User: The target is a site-specific integrase from Alphaproteobacteria, with this sequence: MLRDKFGYRKYLTPAERSRFLAAAERRGGDVGAFCALLGYTGCRISEALELTGAQIDWADQAIVFRSLKKRREDHYRGVPVPEGFLARLASLDCAASARLHRRLWPWSRTTAWTRIKETMVEAEIVGRHASPKGLRHGFGVAATQRGVPLNIVQRWLGHANIEMTAIYADAIGEEERALAARLWERDAA

The starting design is a 65-residue minibinder: MRERLKEFLRELRELYEELSGLEPREYEARARRLGLMVLPPGLYRAFYRRELRAIRRAERRVRAQ

Structure prediction before any mutation:
Amino acid sequence: MLRDKFGYRKYLTPAERSRFLAAAERRGGDVGAFCALLGYTGCRISEALELTGAQIDWADQAIVFRSLKKRREDHYRGVPVPEGFLARLASLDCAASARLHRRLWPWSRTTAWTRIKETMVEAEIVGRHASPKGLRHGFGVAATQRGVPLNIVQRWLGHANIEMTAIYADAIGEEERALAARLWERDAA
Amino acid sequence: MRERLKEFLRELRELYEELSGLEPREYEARARRLGLMVLPPGLYRAFYRRELRAIRRAERRVRAQ
Repeated sequence: MLRDKFGYRKYLTPAERSRFLAAAERRGGDVGAFCALLGYTGCRISEALELTGAQIDWADQAIVFRSLKKRREDHYRGVPVPEGFLARLASLDCAASARLHRRLWPWSRTTAWTRIKETMVEAEIVGRHASPKGLRHGFGVAATQRGVPLNIVQRWLGHANIEMTAIYADAIGEEERALAARLWERDAA
Repeated sequence: MRERLKEFLRELRELYEELSGLEPREYEARARRLGLMVLPPGLYRAFYRRELRAIRRAERRVRAQ
């Protein structure tokens, strides 16, 4: 479920996700690019840390992730990224010629987690959902609220079955305050 | 950073040219060693040819700027 037993959110709202991405942009460099990757693709932190320069689909402007949840070795997925993001990755200091088979971020998981938390703090996101898992859930919520079909969200997240993805359909109510605000506004006409 | 992008594109082009020229078993072994997606024997050449067209277009655009 997208809420814990006390009702606290397990995901970033679309507004929080937007602030996180803005904070990642302000940080720039390899840290900013790492955080942006997580926000744009919803990938797991372990998938981001294994990413190499050669895992790029340049023709479709997408990142190719190896599924870490599958026992079969040859399960992969492409997740599209905004125009220019791949060129940004290619311009990182760690993307030099010896790096096509090396990780783009040669960080420990602890370092990566710390960089994410720093960015969450800068984005004023506080709570247990201020985490890689919260980002990934936030991606699913944002995509579903923007009308992306659940089978596409399922593919992007690498979910084994649609039931794992269907939880994001319930999060449409999490933006209810924005919709309700339209009712609270005075009639202009 | 334009120089890094040019170098990256050249390296990627050279890698994909090499991979597309390998026989299927050699391709599989090389892709696994490099940690790359291992495409089926009937698909990898077509995939890399498509990638190479896009990469060469990108190289031309970077040089023209």

Where does it sit?

Reply: It covers a largely nonpolar patch around the target's Trp58, Ala90 and Leu100, edged by the acidic Asp57, Asp60 and Asp93. The binder's first and third helices supply most of the contacts, while a loop reaches the target's Val64 and Tyr76. All structures and binding outcomes here are computed predictions, not measurements.

User: What does M1E+L5A+E51L do?

Reply: Predicted affinity falls sharply, so the starting design remains the incumbent, the best so far. In it, binder Met1 grazes target Ser91, and Leu5 rests on target Ala87. Binder Glu51 lies against the like-charged target Asp57 and hydrogen-bonds to the backbone of Trp58 and Ala59. A leucine side chain cannot make those bonds, but the variant has no reliable pose, and no single replacement can be blamed.

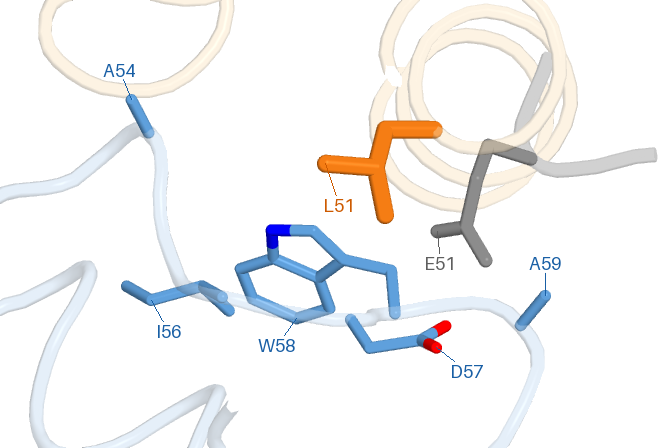
E51L near target Asp57, Trp58 and Ala59, with the old side chain gray, the new one orange and target residues blue. Dashes in these pictures mark polar contacts in a single prediction; the text goes by what most predictions agree on, which may be fewer bonds.

User: What about S20E+G42R+L52I?

Reply: Predicted affinity rises, and this variant becomes the incumbent. The positions lie in the binder's first helix, a loop and the third helix, respectively. None keeps steady contact with the target before or after, so the contacts do not explain the gain.

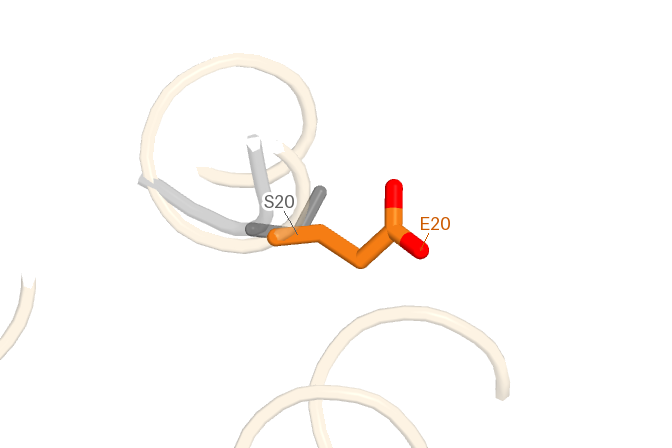
S20E on the binder, with no target residue near enough to draw.

User: And L12A?

Reply: It is predicted to boost binding and is carried forward. Alanine in the first helix still meets target Leu100, as leucine did. Binder Phe8 adds contacts with target Trp58 and Ala95, and binder Ala54 gains packing against that tryptophan. Meanwhile, binder Glu11 and Leu36 loosen from target Leu100 and Ala54, respectively, and binder Tyr16 loses its hydrogen bond to the target's Ile56 backbone. The smaller side chain may let the helix settle with Phe8 deeper in the patch.

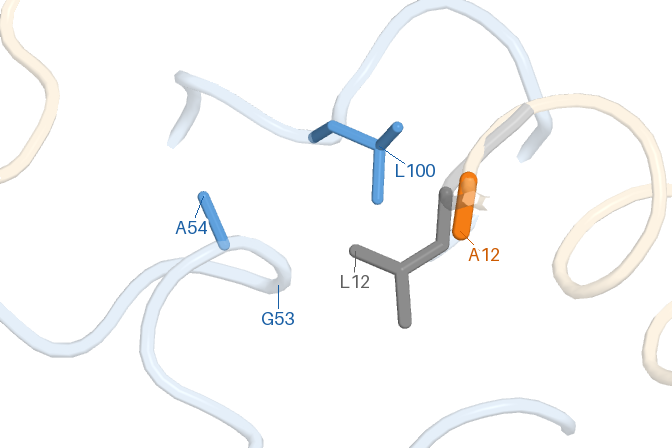
L12A beside target Gly53, Ala54 and Leu100.

User: How does E26Q+F47Y fare?

Reply: It brings a predicted gain, and both replacements join the incumbent. Position 26, in the second helix, has no lasting target contact either way. In the third helix, binder Phe47 brushes target Asp57, while tyrosine also brushes Val64. Elsewhere, binder Met1 now settles on target Ser91, and the backbone of binder Gly35 hydrogen-bonds to target Arg66. A small shift in seating could be responsible, though neither replacement can be credited alone.

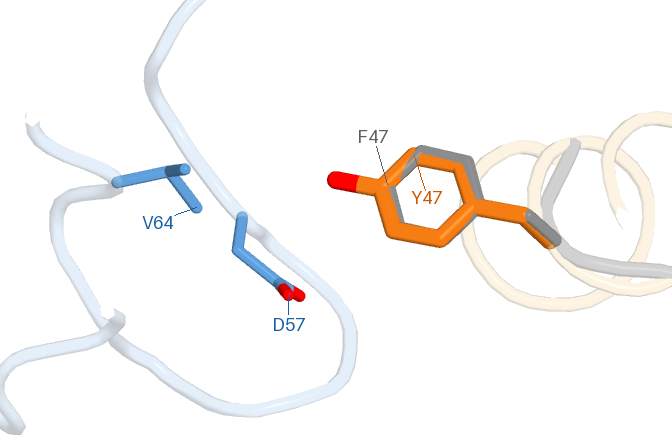
F47Y near target Asp57 and Val64.

User: What happens with E51A?

Reply: Predicted affinity is far lower, and the incumbent stays. Binder Glu51, in the third helix, lies against target Asp57 and Trp58 and bonds to the backbone of Trp58 and Ala59. With alanine, the binder cannot be placed confidently. Those hydrogen bonds and that packing apparently outweigh any repulsion between the neighboring acids.

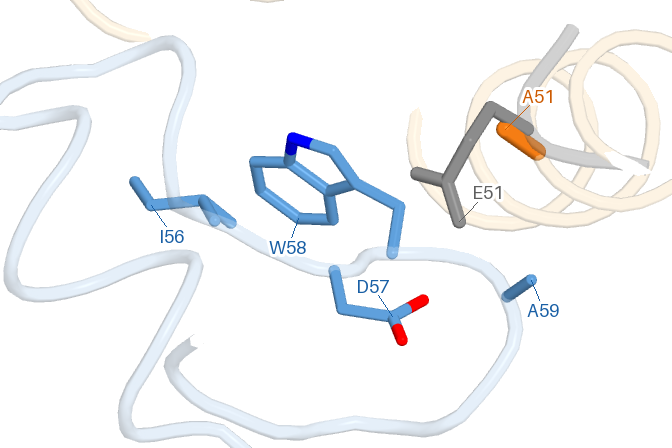
E51A beside target Ile56, Asp57, Trp58 and Ala59.

User: What does L5A+F8H give?

Reply: A large predicted loss, so neither is kept. In the first helix, alanine at position 5 meets target Ala90 and Ser91 instead of Ala87. Histidine at position 8 retains target Gly53, Ala90, Ala95 and Leu100 and adds a hydrogen bond to the Ala95 backbone, but loses Ile56 and Trp58. A smaller, more polar ring probably suits this greasy pocket less well, although the shortened residue 5 may also matter.

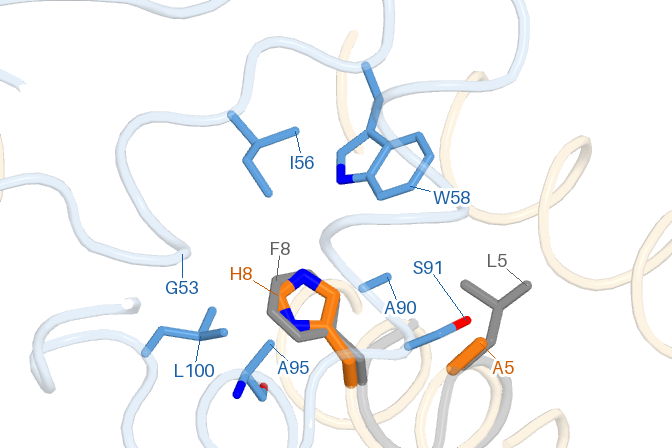
L5A+F8H among target Ile56, Trp58, Ala90, Ser91, Ala95 and Leu100.

User: And L36Y?

Reply: Predicted affinity falls, and leucine stays. In the binder's loop, Leu36 only skims target Ala54 and Arg66. Tyrosine presses against target Ala54 and Leu100 and hydrogen-bonds to the Leu100 backbone, but binder Glu51 loses its packing on target Trp58. The added bulk may gain local contacts at the expense of the fit elsewhere.

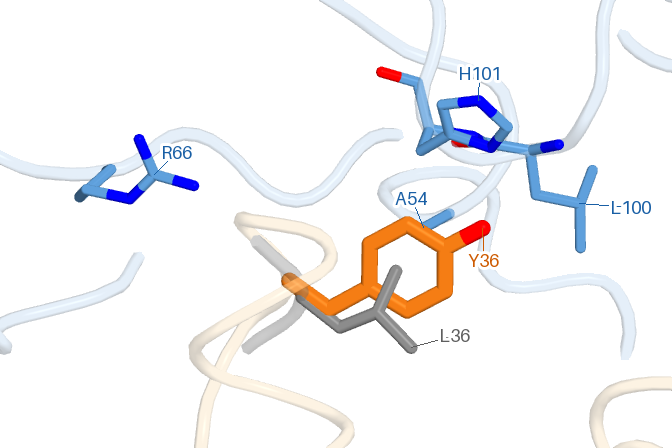
L36Y near target Ala54, Arg66, Leu100 and His101.

User: How about L5F+E11L?

Reply: This variant is much less likely to bind, by the model, and is dropped. In the first helix, phenylalanine at position 5 extends the contact from target Ala87 to Trp58 and Ala90. Binder Glu11 lightly touches target Ala98 and Leu100, and leucine there grazes only Leu100. Binder Met1 and Ala12 lose their packing on target Ser91 and Leu100, respectively. The larger ring might displace the helix, but its effect is not isolated.

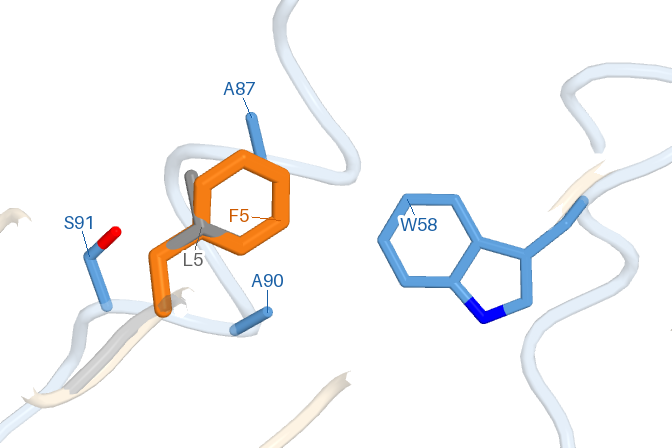
L5F beside target Trp58, Ala87, Ala90 and Ser91.

User: What comes of M37P+Y47L?

Reply: The pair is predicted to diminish binding, leaving the incumbent in place. Binder Met37 spans target Val64 and Tyr76, whereas proline reaches only Tyr76. Leucine at position 47 gives up tyrosine's light touch on target Asp57 and Val64. Binder Leu36 gains packing on target Ala54, while binder Met1 loses it on Ser91. Both replacements withdraw from target Val64, which may contribute.

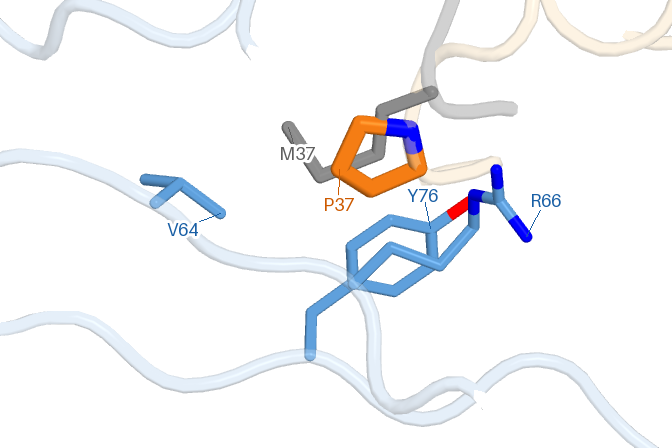
M37P near target Val64, Arg66 and Tyr76.

User: And F8D+G35R?

Reply: Predicted affinity falls steeply, and neither is retained. In the incumbent, Phe8 nestles among target Gly53, Ile56, Trp58, Ala90, Ala95 and Leu100, and the loop's Gly35 bonds through its backbone to target Arg66. The variant has no dependable pose. Aspartate would bury a charge in a nonpolar pocket, and arginine would bring positive charge toward Arg66, so either could be costly.

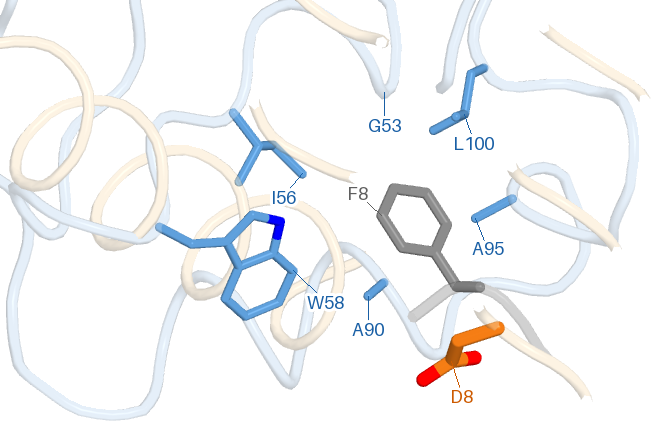
F8D laid onto the earlier design's pose, among target Ile56, Trp58, Ala90, Ala95 and Leu100.

User: What does R50N do?

Reply: Predicted affinity is lower, so arginine stays. From the third helix, binder Arg50 rests on target Ala59 and forms a salt bridge with Asp60. Asparagine, shorter and neutral, just grazes Ala59. Losing both reach and charge probably accounts for the result.

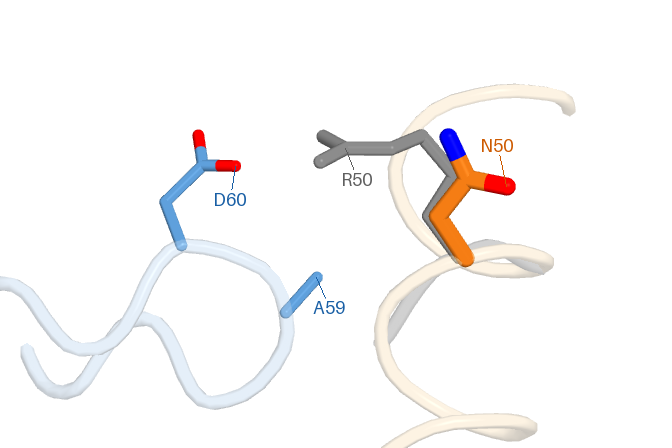
R50N beside target Ala59 and Asp60.

User: What about L5M?

Reply: The result is a predicted loss, and the incumbent holds. Methionine keeps leucine's contact with target Ala87 and adds Ala90. However, binder Gly35 loses its bond to target Arg66, and binder Glu51 its packing on target Trp58. The longer, more flexible side chain may subtly change how the whole binder sits.

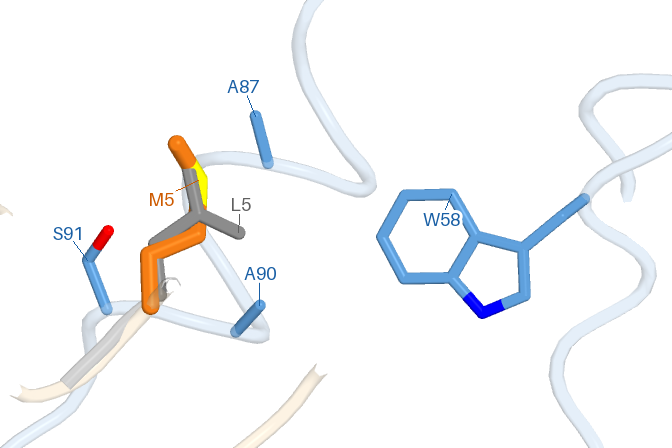
L5M near target Trp58, Ala87, Ala90 and Ser91.

User: How does A12L fare?

Reply: Predicted affinity is much lower, so alanine remains. Either residue contacts target Leu100. Restoring leucine brings back binder Tyr16's bond to target Ile56 and binder Leu36's packing on target Ala54, and adds a backbone hydrogen bond from Leu36 to target Tyr76. Yet binder Gly35 loses its bond to target Arg66, and binder Glu51 its packing on target Trp58. Together with L12A, this suggests that a small residue here permits better seating.

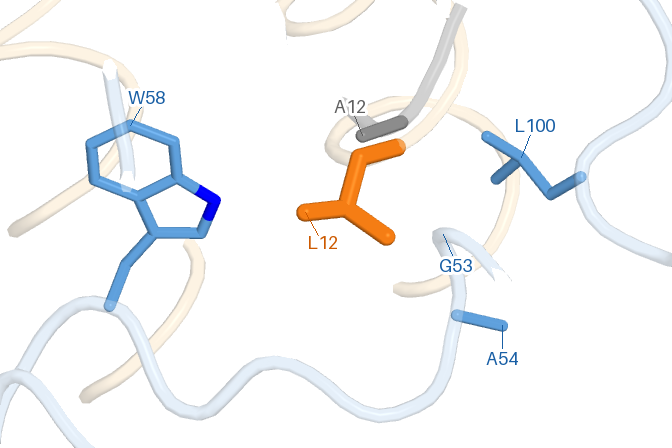
A12L beside target Gly53, Ala54, Trp58 and Leu100.

User: And M1S+M37V+R50H?

Reply: It is predicted to diminish binding greatly and is set aside. The incumbent's Met1 contacts target Ser91, its Met37 covers Val64 and Tyr76, and its Arg50 engages Ala59 and Asp60. Each replacement shortens a side chain, and histidine is mostly uncharged. No convincing pose emerges, and the individual effects cannot be separated.

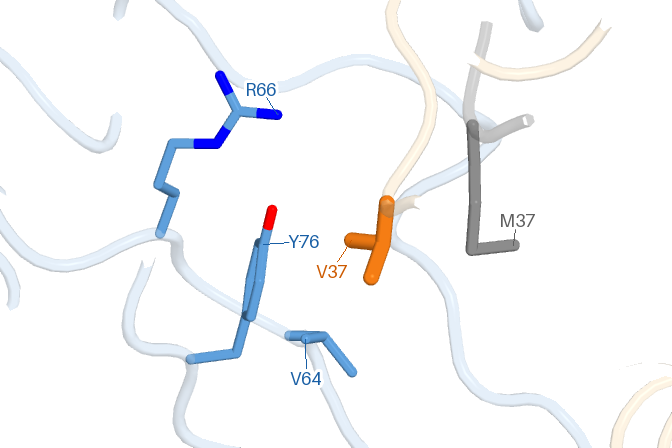
M37V near target Val64, Arg66 and Tyr76.

User: What happens with R50M?

Reply: There is a large predicted loss, and the incumbent is unchanged. Methionine could in principle mimic arginine's packing on target Ala59, but it cannot form the salt bridge with Asp60, and the binder's placement becomes uncertain. Alongside R50N, this points to the value of positive charge, though the contacts do not show why methionine fares worse than asparagine.

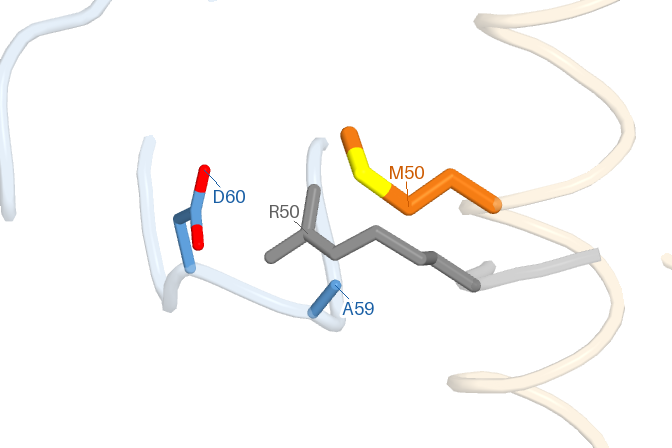
R50M beside target Ala59 and Asp60.

User: How about F8K+A12I+I55M?

Reply: By the model, this variant is far less likely to bind, and it is not kept. In the incumbent, Phe8 fills the nonpolar pocket, Ala12 meets target Leu100, and the third helix's Ile55 leans on target Trp58. Lysine would put charge in the pocket, isoleucine would add bulk at 12, and methionine would add flexibility at 55. Without a trustworthy pose, these remain possible causes.

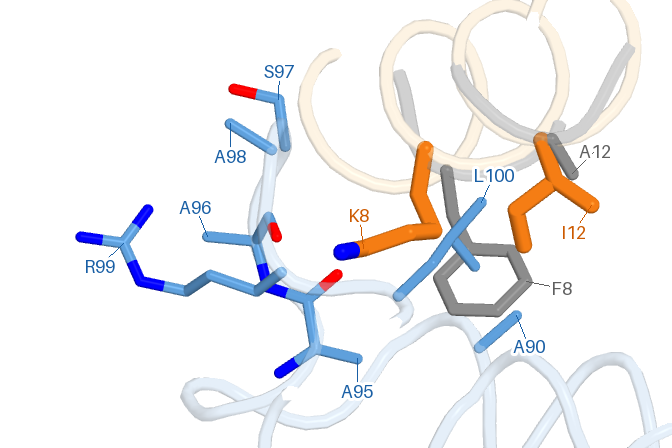
F8K+A12I laid onto the earlier design's pose, near target Ala90, Ala95, Ala98 and Leu100.

User: What does M1Q+A12L+A54I do?

Reply: Predicted affinity falls a long way, and the incumbent stands. The binder adopts a different pose. Its residue 1 leaves target Ser91 without finding a steady partner, and residue 12 moves from target Leu100 to Val126. Its residue 54, in the third helix, trades target Trp58 and Ala59 for Thr114, Lys117, Glu118 and Val121. Enlarging both alanines may crowd the original interface, though only A12L has been seen alone.

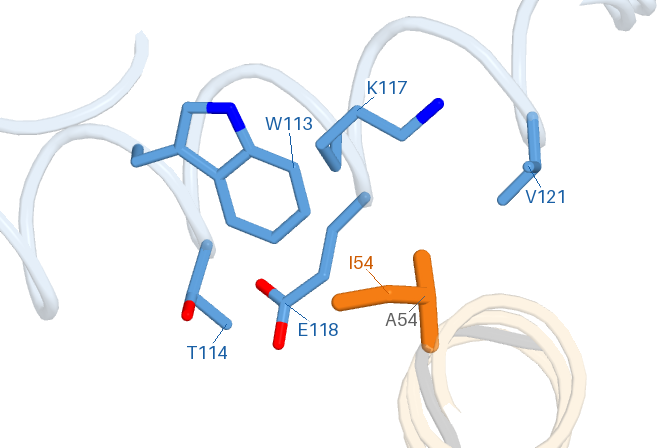
A54I with the old binder laid onto the new pose, near target Thr114, Lys117, Glu118 and Val121.

User: And F8L+E11D+Y16L?

Reply: Predicted affinity is far lower, so none is adopted. All three shrink first-helix side chains, and the variant cannot be positioned reliably. In the incumbent, Glu11 merely skims target Ala98 and Leu100, and Tyr16 skims target Gly53, Ala54 and Ile56. Losing the well-buried ring of binder Phe8 is therefore a plausible cause, but an unproven one.

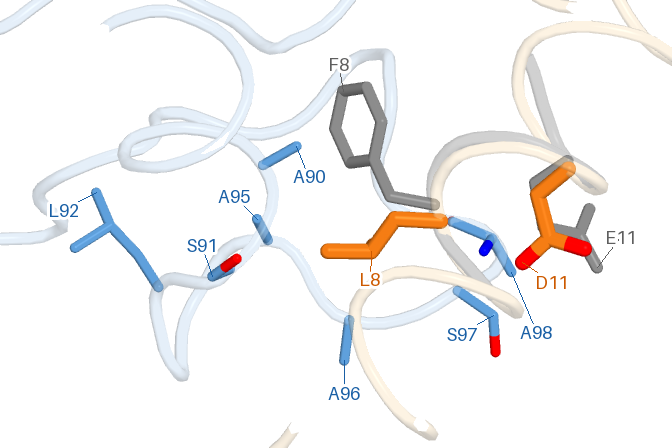
F8L+E11D laid onto the earlier design's pose, near target Ala90, Ser91, Ala95 and Ala98.

User: Which design is best overall?

Reply: The incumbent carrying L12A+S20E+E26Q+G42R+F47Y+L52I. Its predicted affinity is far higher than the starting design's, and its interface is modelled with confidence. Its sequence is: MRERLKEFLREARELYEELEGLEPRQYEARARRLGLMVLPPRLYRAYYRREIRAIRRAERRVRAQ

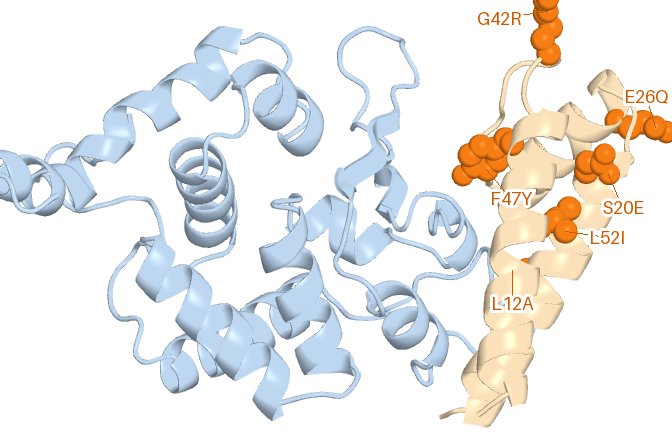
The whole final complex, with the target pale blue, the binder pale orange and side chains that differ from the start as orange spheres.

User: What does this target want from a binder?

Reply: The predictions favor a snug nonpolar center. Binder Phe8 fills the pocket between target Trp58, Ala90 and Leu100. The binder's Leu9, Ala54 and Ile55 surround that tryptophan, and its Leu15 and small Ala12 meet target Leu100. Leucine suits position 5, against target Ala87, and the long Met37 spans target Val64 and Tyr76.

At the rim, they favor glutamate at binder position 51, bonding to the backbone of target Trp58 and Ala59, and arginine at 50, pairing with target Asp60. The best design also has salt bridges from its Arg4 and Arg61 to target Asp93 and Glu83, respectively, and a backbone bond from its Gly35 to target Arg66, although no variant isolates these.

The predictions argue against removing the charged side chains at 50 and 51, or adding bulk at 12 or 36, and every variant that replaces Phe8 or Leu5 fares worse. Extra local contacts can come with a predicted loss when the fit elsewhere is disturbed.